# Designing a minibinder for a sensory rhodopsin transducer

The target is a sensory rhodopsin transducer from Atribacterota, or possibly one domain of it: MAIGKKVWVIPDGELPRKELGRWDSHEAIMILNTNPFEVKIRVTVYFKDQEPVEGIILKLGAKRMFDFRVDRPEEFGGYAMPAGKAYSLVLSCDHPIVVEYSRLLSLGECFGMFTTIPYFEEEIN

The starting binder has 85 residues: GREAEEALDEDLRAARLFMKANGVSDEAMDYVEESVRSFVNAYANAGQPVTIMFMPMGEPSEELARLQREAAEAFQHYKEVHAQQ

Backbone model:
């Protein structure tokens, strides 16, 4: 029995600046695939003042999870997300998945972690 | 509302004290506060479940552990108020 939703929306993202602390500040999209097969997750990036970026594909193996770093092009379908620029994401998949968005800020001798289960829909209408 | 905004302001003030005790600059704290407000507007005010947490690296002193618990409890209270929507 498949778990999750087919469409997910991250309305507010912005890669943090690296020089805040000891660790790499970053954003990640944690995706859980409970299906018995590999899935392809299509990502569209929206900005305030340019055309959307389409064609980003994330692959996730059967019965696996992965935390896709938005700041690492090799983990984000080859796309280099600009730092310091507000963006939105729409994720779509032909099969149900579960998504969590996180932001980690390295801050001197501490860190901040922001997480959410973003907006979702059962399927594209 | 105004009560929720005042609660967030108090939570951010407590978080700033905690983080300054951990060596976070004023410039970084201004960024953090802006990031928290943006996150709350985009997700929590829209009814989505959120967690916002600040933690020390390694084992904190008893005083820092207390401040961390207070900050975490304050943000949890904010989430509960908005989850009633």
């Amino acid at each position: 029995m498949a778990i999750g939703k087919k469409v997910w929306v991250i309305p507010d993202g912005e890669l943090p600046r690296k020089e805040l602390g000891r660790w790499d500040s970053h954003e990640a999209i944690m995706i859980l695939n409970t299906n018995p097969f590999e899935v392809k997750i299509r990502v569209t990036v929206y900005f305030k003042d340019q055309e959307p970026v389409e064609g980003i594909i994330l692959k996730l193996g059967a019965k696996r999870m992965f935390d896709f770093r938005v700041d690492r092009p090799e983990e984000f379908g080859g796309y280099a997300m600009p730092a310091g620029k507000a963006y939105s994401l729409v994720l779509s998949c032909d099969h149900p998945i579960v998504v969590e968005y996180s932001r980690l800020l390295s801050l001197g001798e501490c860190f901040g972690m922001f997480t959410t289960i973003p907006y979702f829909e059962e399927e594209i209408n | 509302g105004r009560e929720a905004e005042e609660a967030l302001d108090e939570d951010l003030r407590a978080a700033r004290l905690f983080m300054k005790a951990n060596g976070v600059s004023d410039e970084a704290m201004d960024y953090v506060e802006e990031s928290v407000r943006s996150f709350v507007n985009a997700y929590a005010n829209a009814g989505q479940p959120v967690t916002i947490m600040f933690m020390p690296m390694g084992e904190p002193s008893e005083e820092l552990a207390r401040l961390q618990r207070e900050a975490a409890e304050a943000f949890q209270h904010y989430k509960e108020v908005h989850a009633q929507q």

The site centers on a largely hydrophobic target strand running from C110 to T116, which pairs with the binder's strand. The binder's first helix meets target L107 and C110, while its second reaches from L20 across F114 to Y101 and D12.

Every structure and effect here comes from a prediction model, and binding has not been measured. Each round alters the binder and compares it with the baseline, the best design so far.

## The helices and the paired strand

Round 1. What does A28S+Y31F+I52T do? In the binder's second helix, A28 grazes target L20 and Y31 lies against P16, L20 and L105; in its strand, I52 rests on target F114.

Prediction: The variant ranks worse, and the model cannot place it reliably. Threonine may cover F114 less well than isoleucine, but the three changes cannot be judged separately.

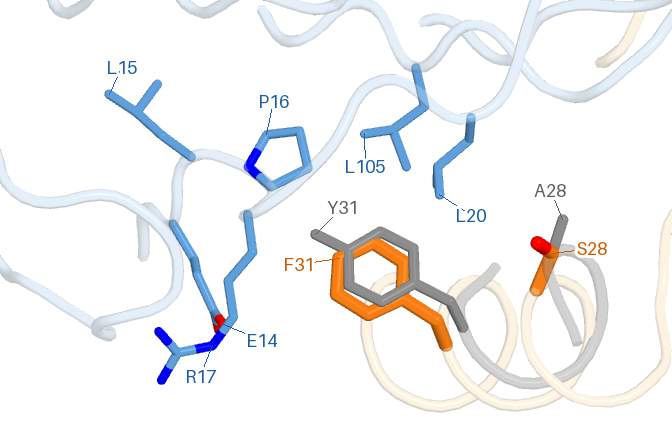
Y31F and A28S near target P16, L20 and L105, with old side chains in gray, new ones in orange and target residues in blue. Dashes in these pictures mark polar contacts in a single prediction; the text follows the consensus of the predictions, so the two can differ.

Round 2. How does A28Y+V36P+F54A fare? Binder A28 is just within reach of target L20, helical V36 touches F114, and strand residue F54 covers L107, G112 and F114.

Prediction: The modelled interaction gets weaker, with no dependable binding geometry. Proline tends to disrupt helices and alanine removes a large hydrophobic surface, so either could contribute.

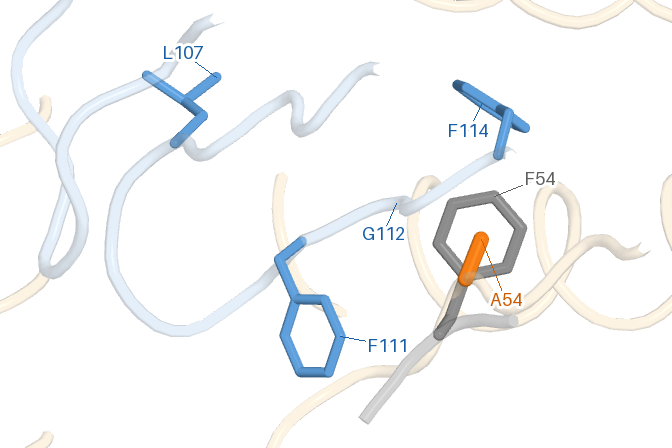
F54A beside target L107, G112 and F114.

Round 3. What about M19V+V50L+F54I? M19, in the binder's first helix, meets target L107 and C110. On the strand, V50 brushes target T115 and T116, and F54 lies over G112 and its neighbors.

Prediction: This combination is predicted to bind more weakly, and its position is uncertain. All three residues stay hydrophobic, which suggests that reach or shape matters too.

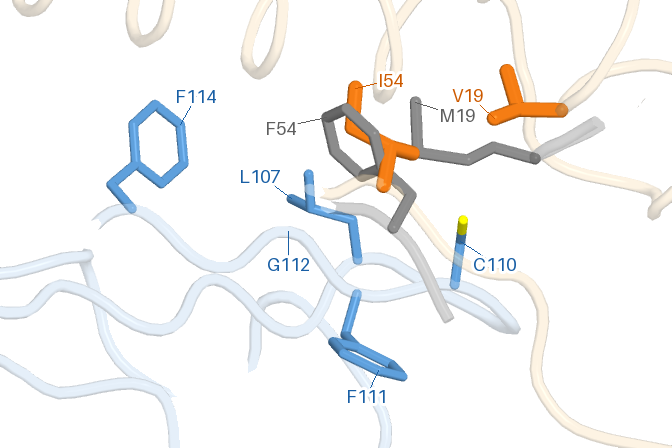
F54I and M19V near target L107, C110, G112 and F114.

Round 4. What follows from S38G+F39L+M53F? In the binder's second helix, S38 hydrogen-bonds to target D12, and F39 nestles among Y101, F114, T115 and T116. Binder M53 pairs its backbone with target M113.

Prediction: The set is computed to be unfavorable, and no trustworthy complex emerges. Glycine lacks the hydroxyl that meets D12, and leucine lacks the broad ring, though neither loss is tested alone.

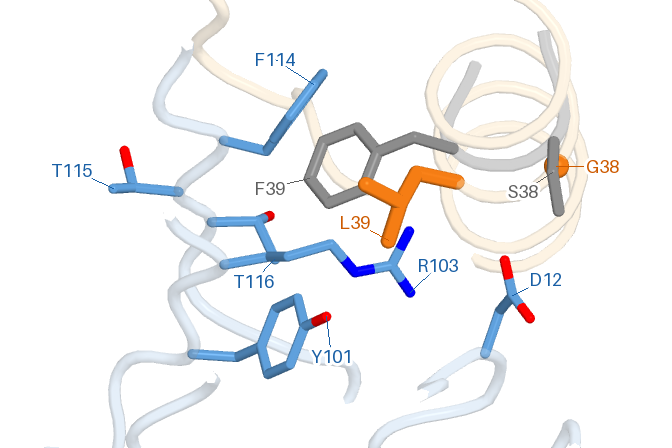
F39L and S38G beside target D12, Y101, F114 and T116.

Round 5. Where does M19T+Y43L+F54L land? Binder M19 and F54 both touch target L107. Y43, in the second helix, contacts target P11, D12, Y101 and T116 and hydrogen-bonds to the D12 backbone.

Prediction: It ranks worse, without a reliable placement. Two aromatic rings and a long methionine give way to smaller side chains, plausibly leaving gaps.

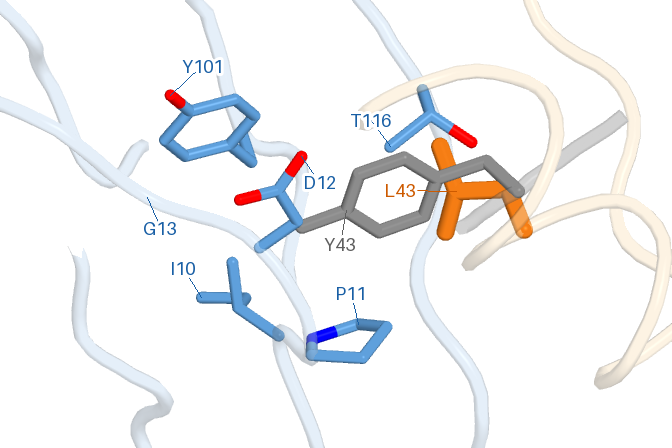
Y43L among target P11, D12, Y101 and T116.

Round 6. What happens with F18Q+Y31F+I52F? F18, in the binder's first helix, leans on target C110; binder Y31 meets P16, L20 and L105, and I52 meets F114.

Prediction: These changes are predicted to impair binding, and the docking is doubtful. A polar residue beside C110, a missing hydroxyl or crowding at F114 could each be responsible.

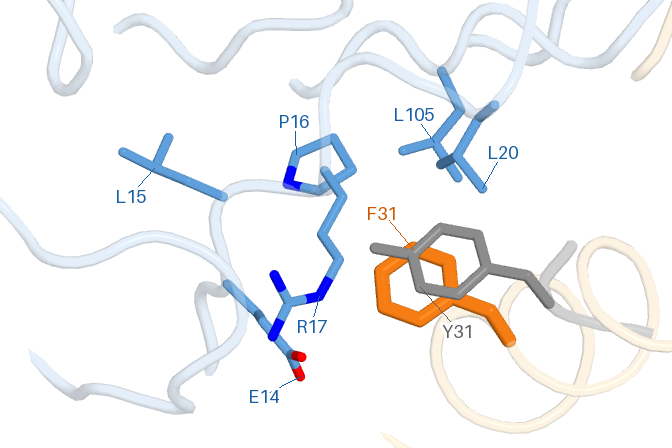
Y31F near target P16, L20 and L105.

Round 7. How does V36I+Y43R+T51M compare? Binder V36 touches target F114, Y43 sits between P11 and Y101, and strand residue T51 pairs its backbone with target T115.

Prediction: The modelled interaction weakens, and the model settles on no convincing arrangement. Replacing the Y43 ring with a flexible, charged chain is one possible cause.

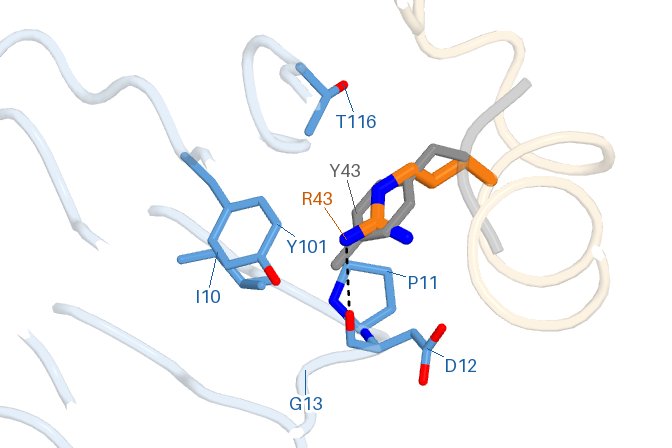
Y43R near target P11, D12, Y101 and T116.

Round 8. What does Y43K do by itself? The binder's tyrosine offers a ring to target P11, Y101 and T116 and a hydrogen bond to the D12 backbone.

Prediction: The variant is predicted to bind more weakly and cannot be positioned with confidence. A positive charge near D12 apparently does not replace the ring and its hydrogen bond, a reading that also fits the leucine and arginine variants.

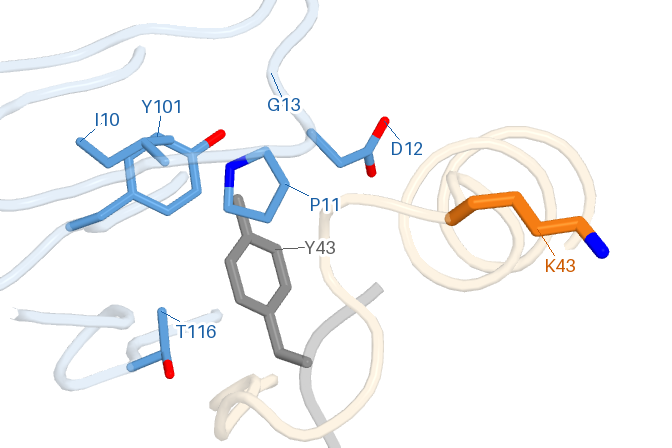
Y43K, laid onto the earlier design's pose, near target P11, D12, Y101 and T116.

Round 9. And F54R alone? The binder's phenylalanine spans target L107, G112 and F114.

Prediction: The change is computed to be unfavorable, leaving the binding geometry unresolved. Glycine has no side chain, so G112 probably leaves a nonpolar hollow that suits a flat ring. The variants with alanine, isoleucine and leucine agree, although they carry other changes.

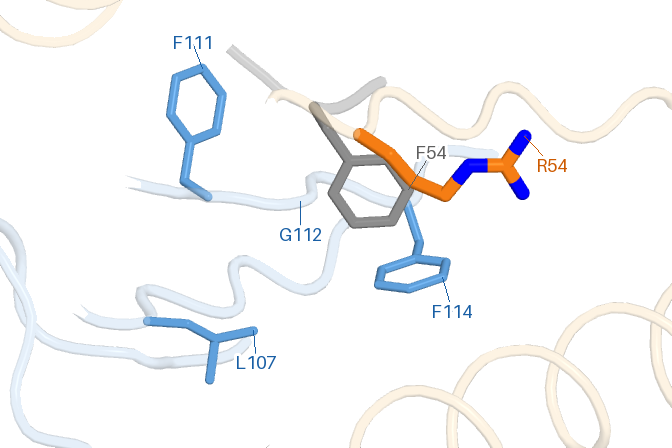
F54R beside target L107, G112 and F114.

## The strand's edge and the third helix

Round 10. What is the effect of T51N? Binder T51 meets target T115 through backbone hydrogen bonding.

Prediction: The design ranks about the same, so the baseline stays. N51 makes the same pairing, presumably because that bond does not involve the side chain.

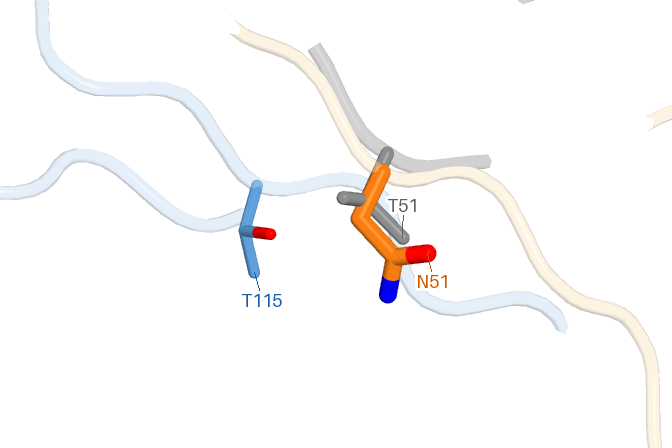
T51N beside target T115.

Round 11. What comes of V50I? This binder strand residue only skims target T115 and T116.

Prediction: The modelled interaction is essentially unchanged, and the binder keeps its valine. Isoleucine makes the same glancing contact, so its extra carbon seems to find little to cover.

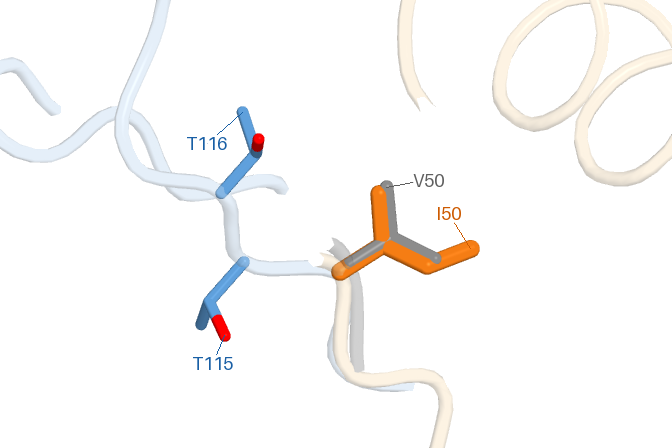
V50I near target T115 and T116.

Round 12. What does T51N+E62P+L64I bring? Binder T51 pairs with target T115, while E62 and L64, early in the third helix, have no lasting contact with the target.

Prediction: This design is predicted to bind far more tightly and becomes the baseline, with all three changes carried forward. N51 keeps the pairing, P62 and I64 stay clear of the target, and binder M19 loses contact with target C110. These contacts do not explain the gain. Since T51N alone is neutral, the helix changes are probably involved, perhaps by steadying the binder's fold; proline is often well suited to a helix's first turn.

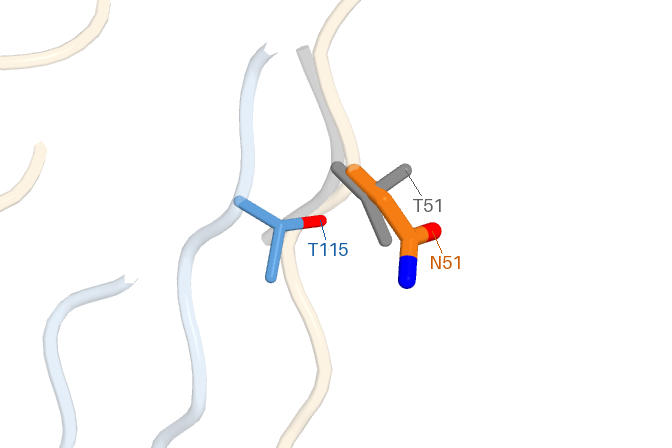
T51N next to target T115.

## The second helix, its loop and the scaffold

Round 13. How does Y31F+A42P+Q48R fare on this baseline? In the binder's second helix, Y31 contacts target P16, L20 and L105, and A42 touches D12. Loop residue Q48 lies against target P118 and Y119.

Prediction: The variant ranks far worse, and its placement is unreliable. Proline within the helix could distort the turn that carries Y43. Y31F has only appeared alongside other changes, so its own effect is unknown.

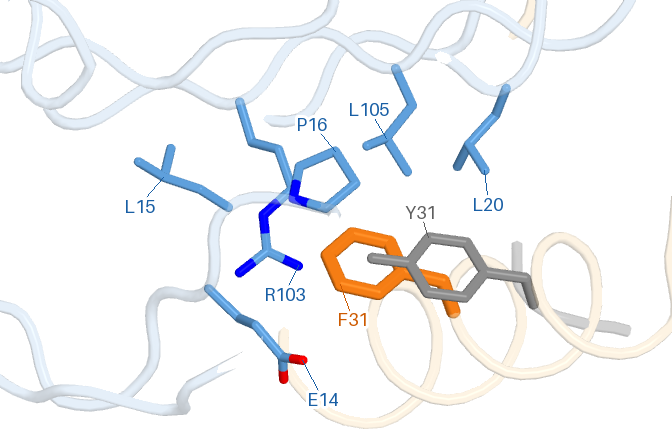
Y31F near target P16, L20, R103 and L105.

Round 14. What about K79L? This lysine, in the binder's third helix, makes no sustained contact with the target.

Prediction: The modelled interaction gets much weaker. L79 also stays off the target, but binder M19 gains contact with target L107 and C110, while binder F54 loses F114 and M57 loses R22. The effect appears indirect, and these shifts do not clearly account for its size.

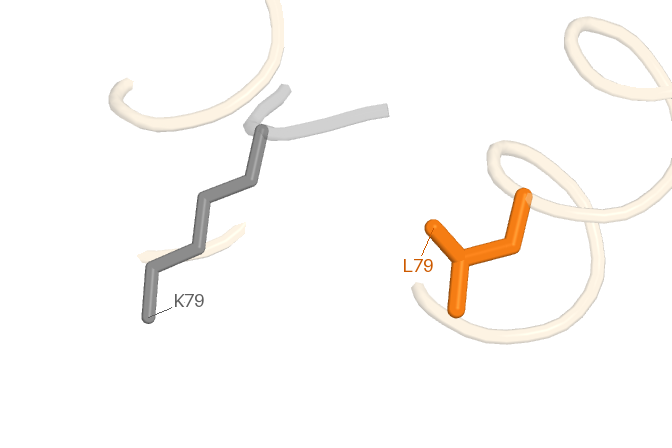
K79L, with the old binder laid onto the new pose and no target residue close enough to draw.

Round 15. What does D11F do? The aspartate sits in the binder's first helix, without a persistent partner on the target.

Prediction: The change is predicted to improve binding greatly and joins the baseline. F11 has no steady target contact either. Binder M19 gains contact with target L107 and S35 with F114, while binder N22 loses its backbone bond and packing with E109, and F54 loses F114. The ring may improve packing within the binder, though the contacts alone do not establish why it helps.

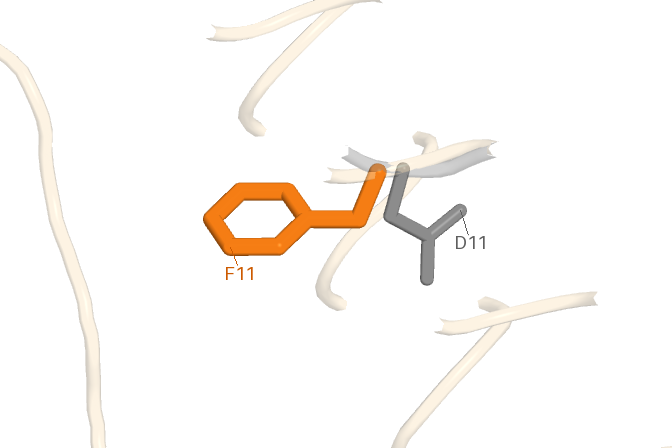
D11F, with no target residue near enough to be shown.

## The paired strand and its surroundings

Round 16. What results from N51Q? Binder N51 is joined to target T115 backbone to backbone.

Prediction: The effect is computed to be about neutral, and N51 stays. Glutamine preserves the pairing, although binder Q48 loses contact with target Y119. Threonine, asparagine and glutamine all seem adequate where the backbone makes the bond.

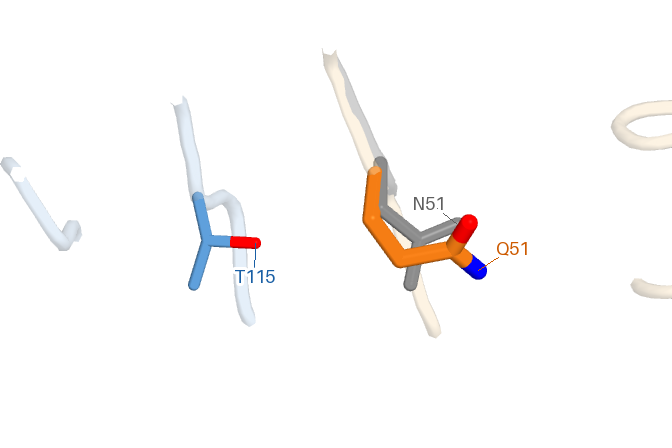
N51Q beside target T115.

Round 17. How does V32L+F39Y+N51F compare? In the binder's second helix, V32 touches target L105 and L107, and F39 contacts Y101, R103, F114, T115 and T116. Binder N51 pairs with T115.

Prediction: The design is predicted to bind more weakly and is set aside. L32 trades target L105 for F114. Y39 hydrogen-bonds to the T115 backbone but loses Y101, R103 and T116, while F51 keeps the pairing and adds M113. Elsewhere, binder E27 forms a salt bridge with target K18 and M19 gains C110, while binder S35 loses F114 and M57 loses C110. The new contacts may not repay the lost packing around position 39, but no change is isolated.

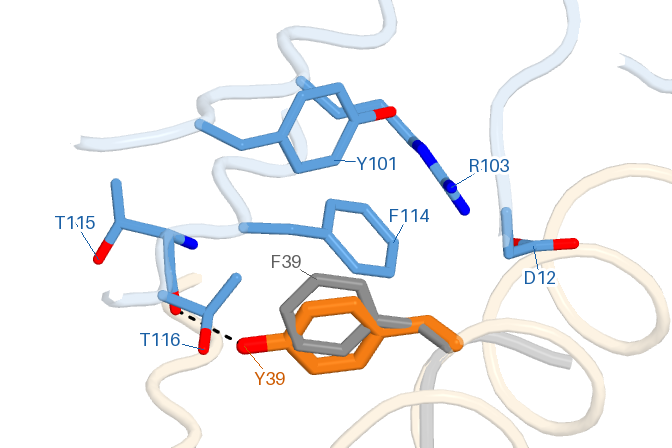
F39Y among target Y101, R103, F114, T115 and T116.

Round 18. What happens with M57N? In the loop after the binder's strand, M57 pairs its backbone with target E109 and lies against E109, C110 and F111.

Prediction: The variant ranks about level, and M57 is retained. Asparagine keeps the E109 pairing and the contacts with E109 and C110, loses F111, and adds a hydrogen bond to the G108 backbone. The polar bond plausibly offsets the lost packing.

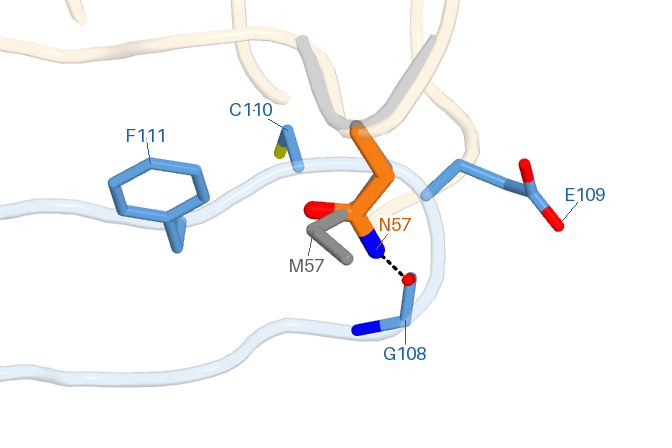
M57N beside target G108, E109, C110 and F111.

## The whole interface

The best design is the one from round 15, carrying D11F+T51N+E62P+L64I. It ranks far better than the start, and its interface is predicted with confidence: GREAEEALDEFLRAARLFMKANGVSDEAMDYVEESVRSFVNAYANAGQPVNIMFMPMGEPSPEIARLQREAAEAFQHYKEVHAQQ

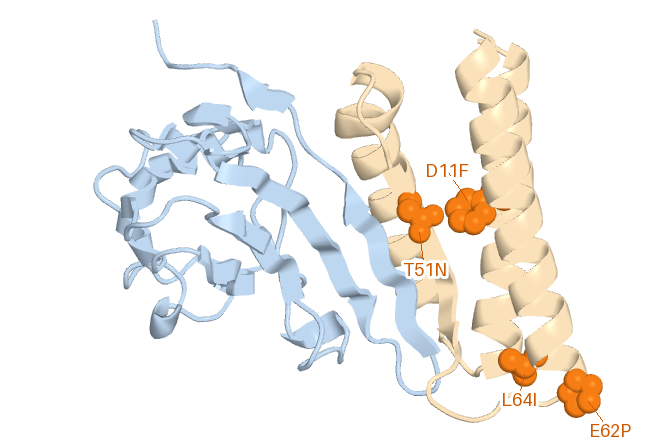
The final complex, with the target in pale blue, the binder in pale orange and side chains that differ from the start as orange spheres.

## What the target wants

The predictions favor a binder that extends the target's sheet, with backbone bonds from binder positions 51, 53, 55 and 57 to target T115, M113, F111 and E109. Position 51 accepts several uncharged polar residues, position 57 methionine or asparagine, and nearby position 50 valine or isoleucine.

The clearest side-chain preferences are for tyrosine at binder position 43, bonding to the D12 backbone, and phenylalanine at 54, over target G112. A long, positively charged residue at either is unfavorable in the model. With less direct evidence, the predictions favor keeping binder F39 between target Y101 and F114, Y31 against P16 and L20, and hydrophobic residues at 18, 19, 32, 36 and 52 over L107, C110 and F114. Binder S35 and S38 supply small hydrogen-bonding groups for target R103 and D12.

The large predicted gains come with changes away from the interface: F11, and P62 with I64 in the presence of N51. Such positions need care, since leucine in place of K79 is strongly unfavorable. Designs that shrink the interface's aromatic residues or put proline inside the second helix also rank worse, though always in combination with other changes.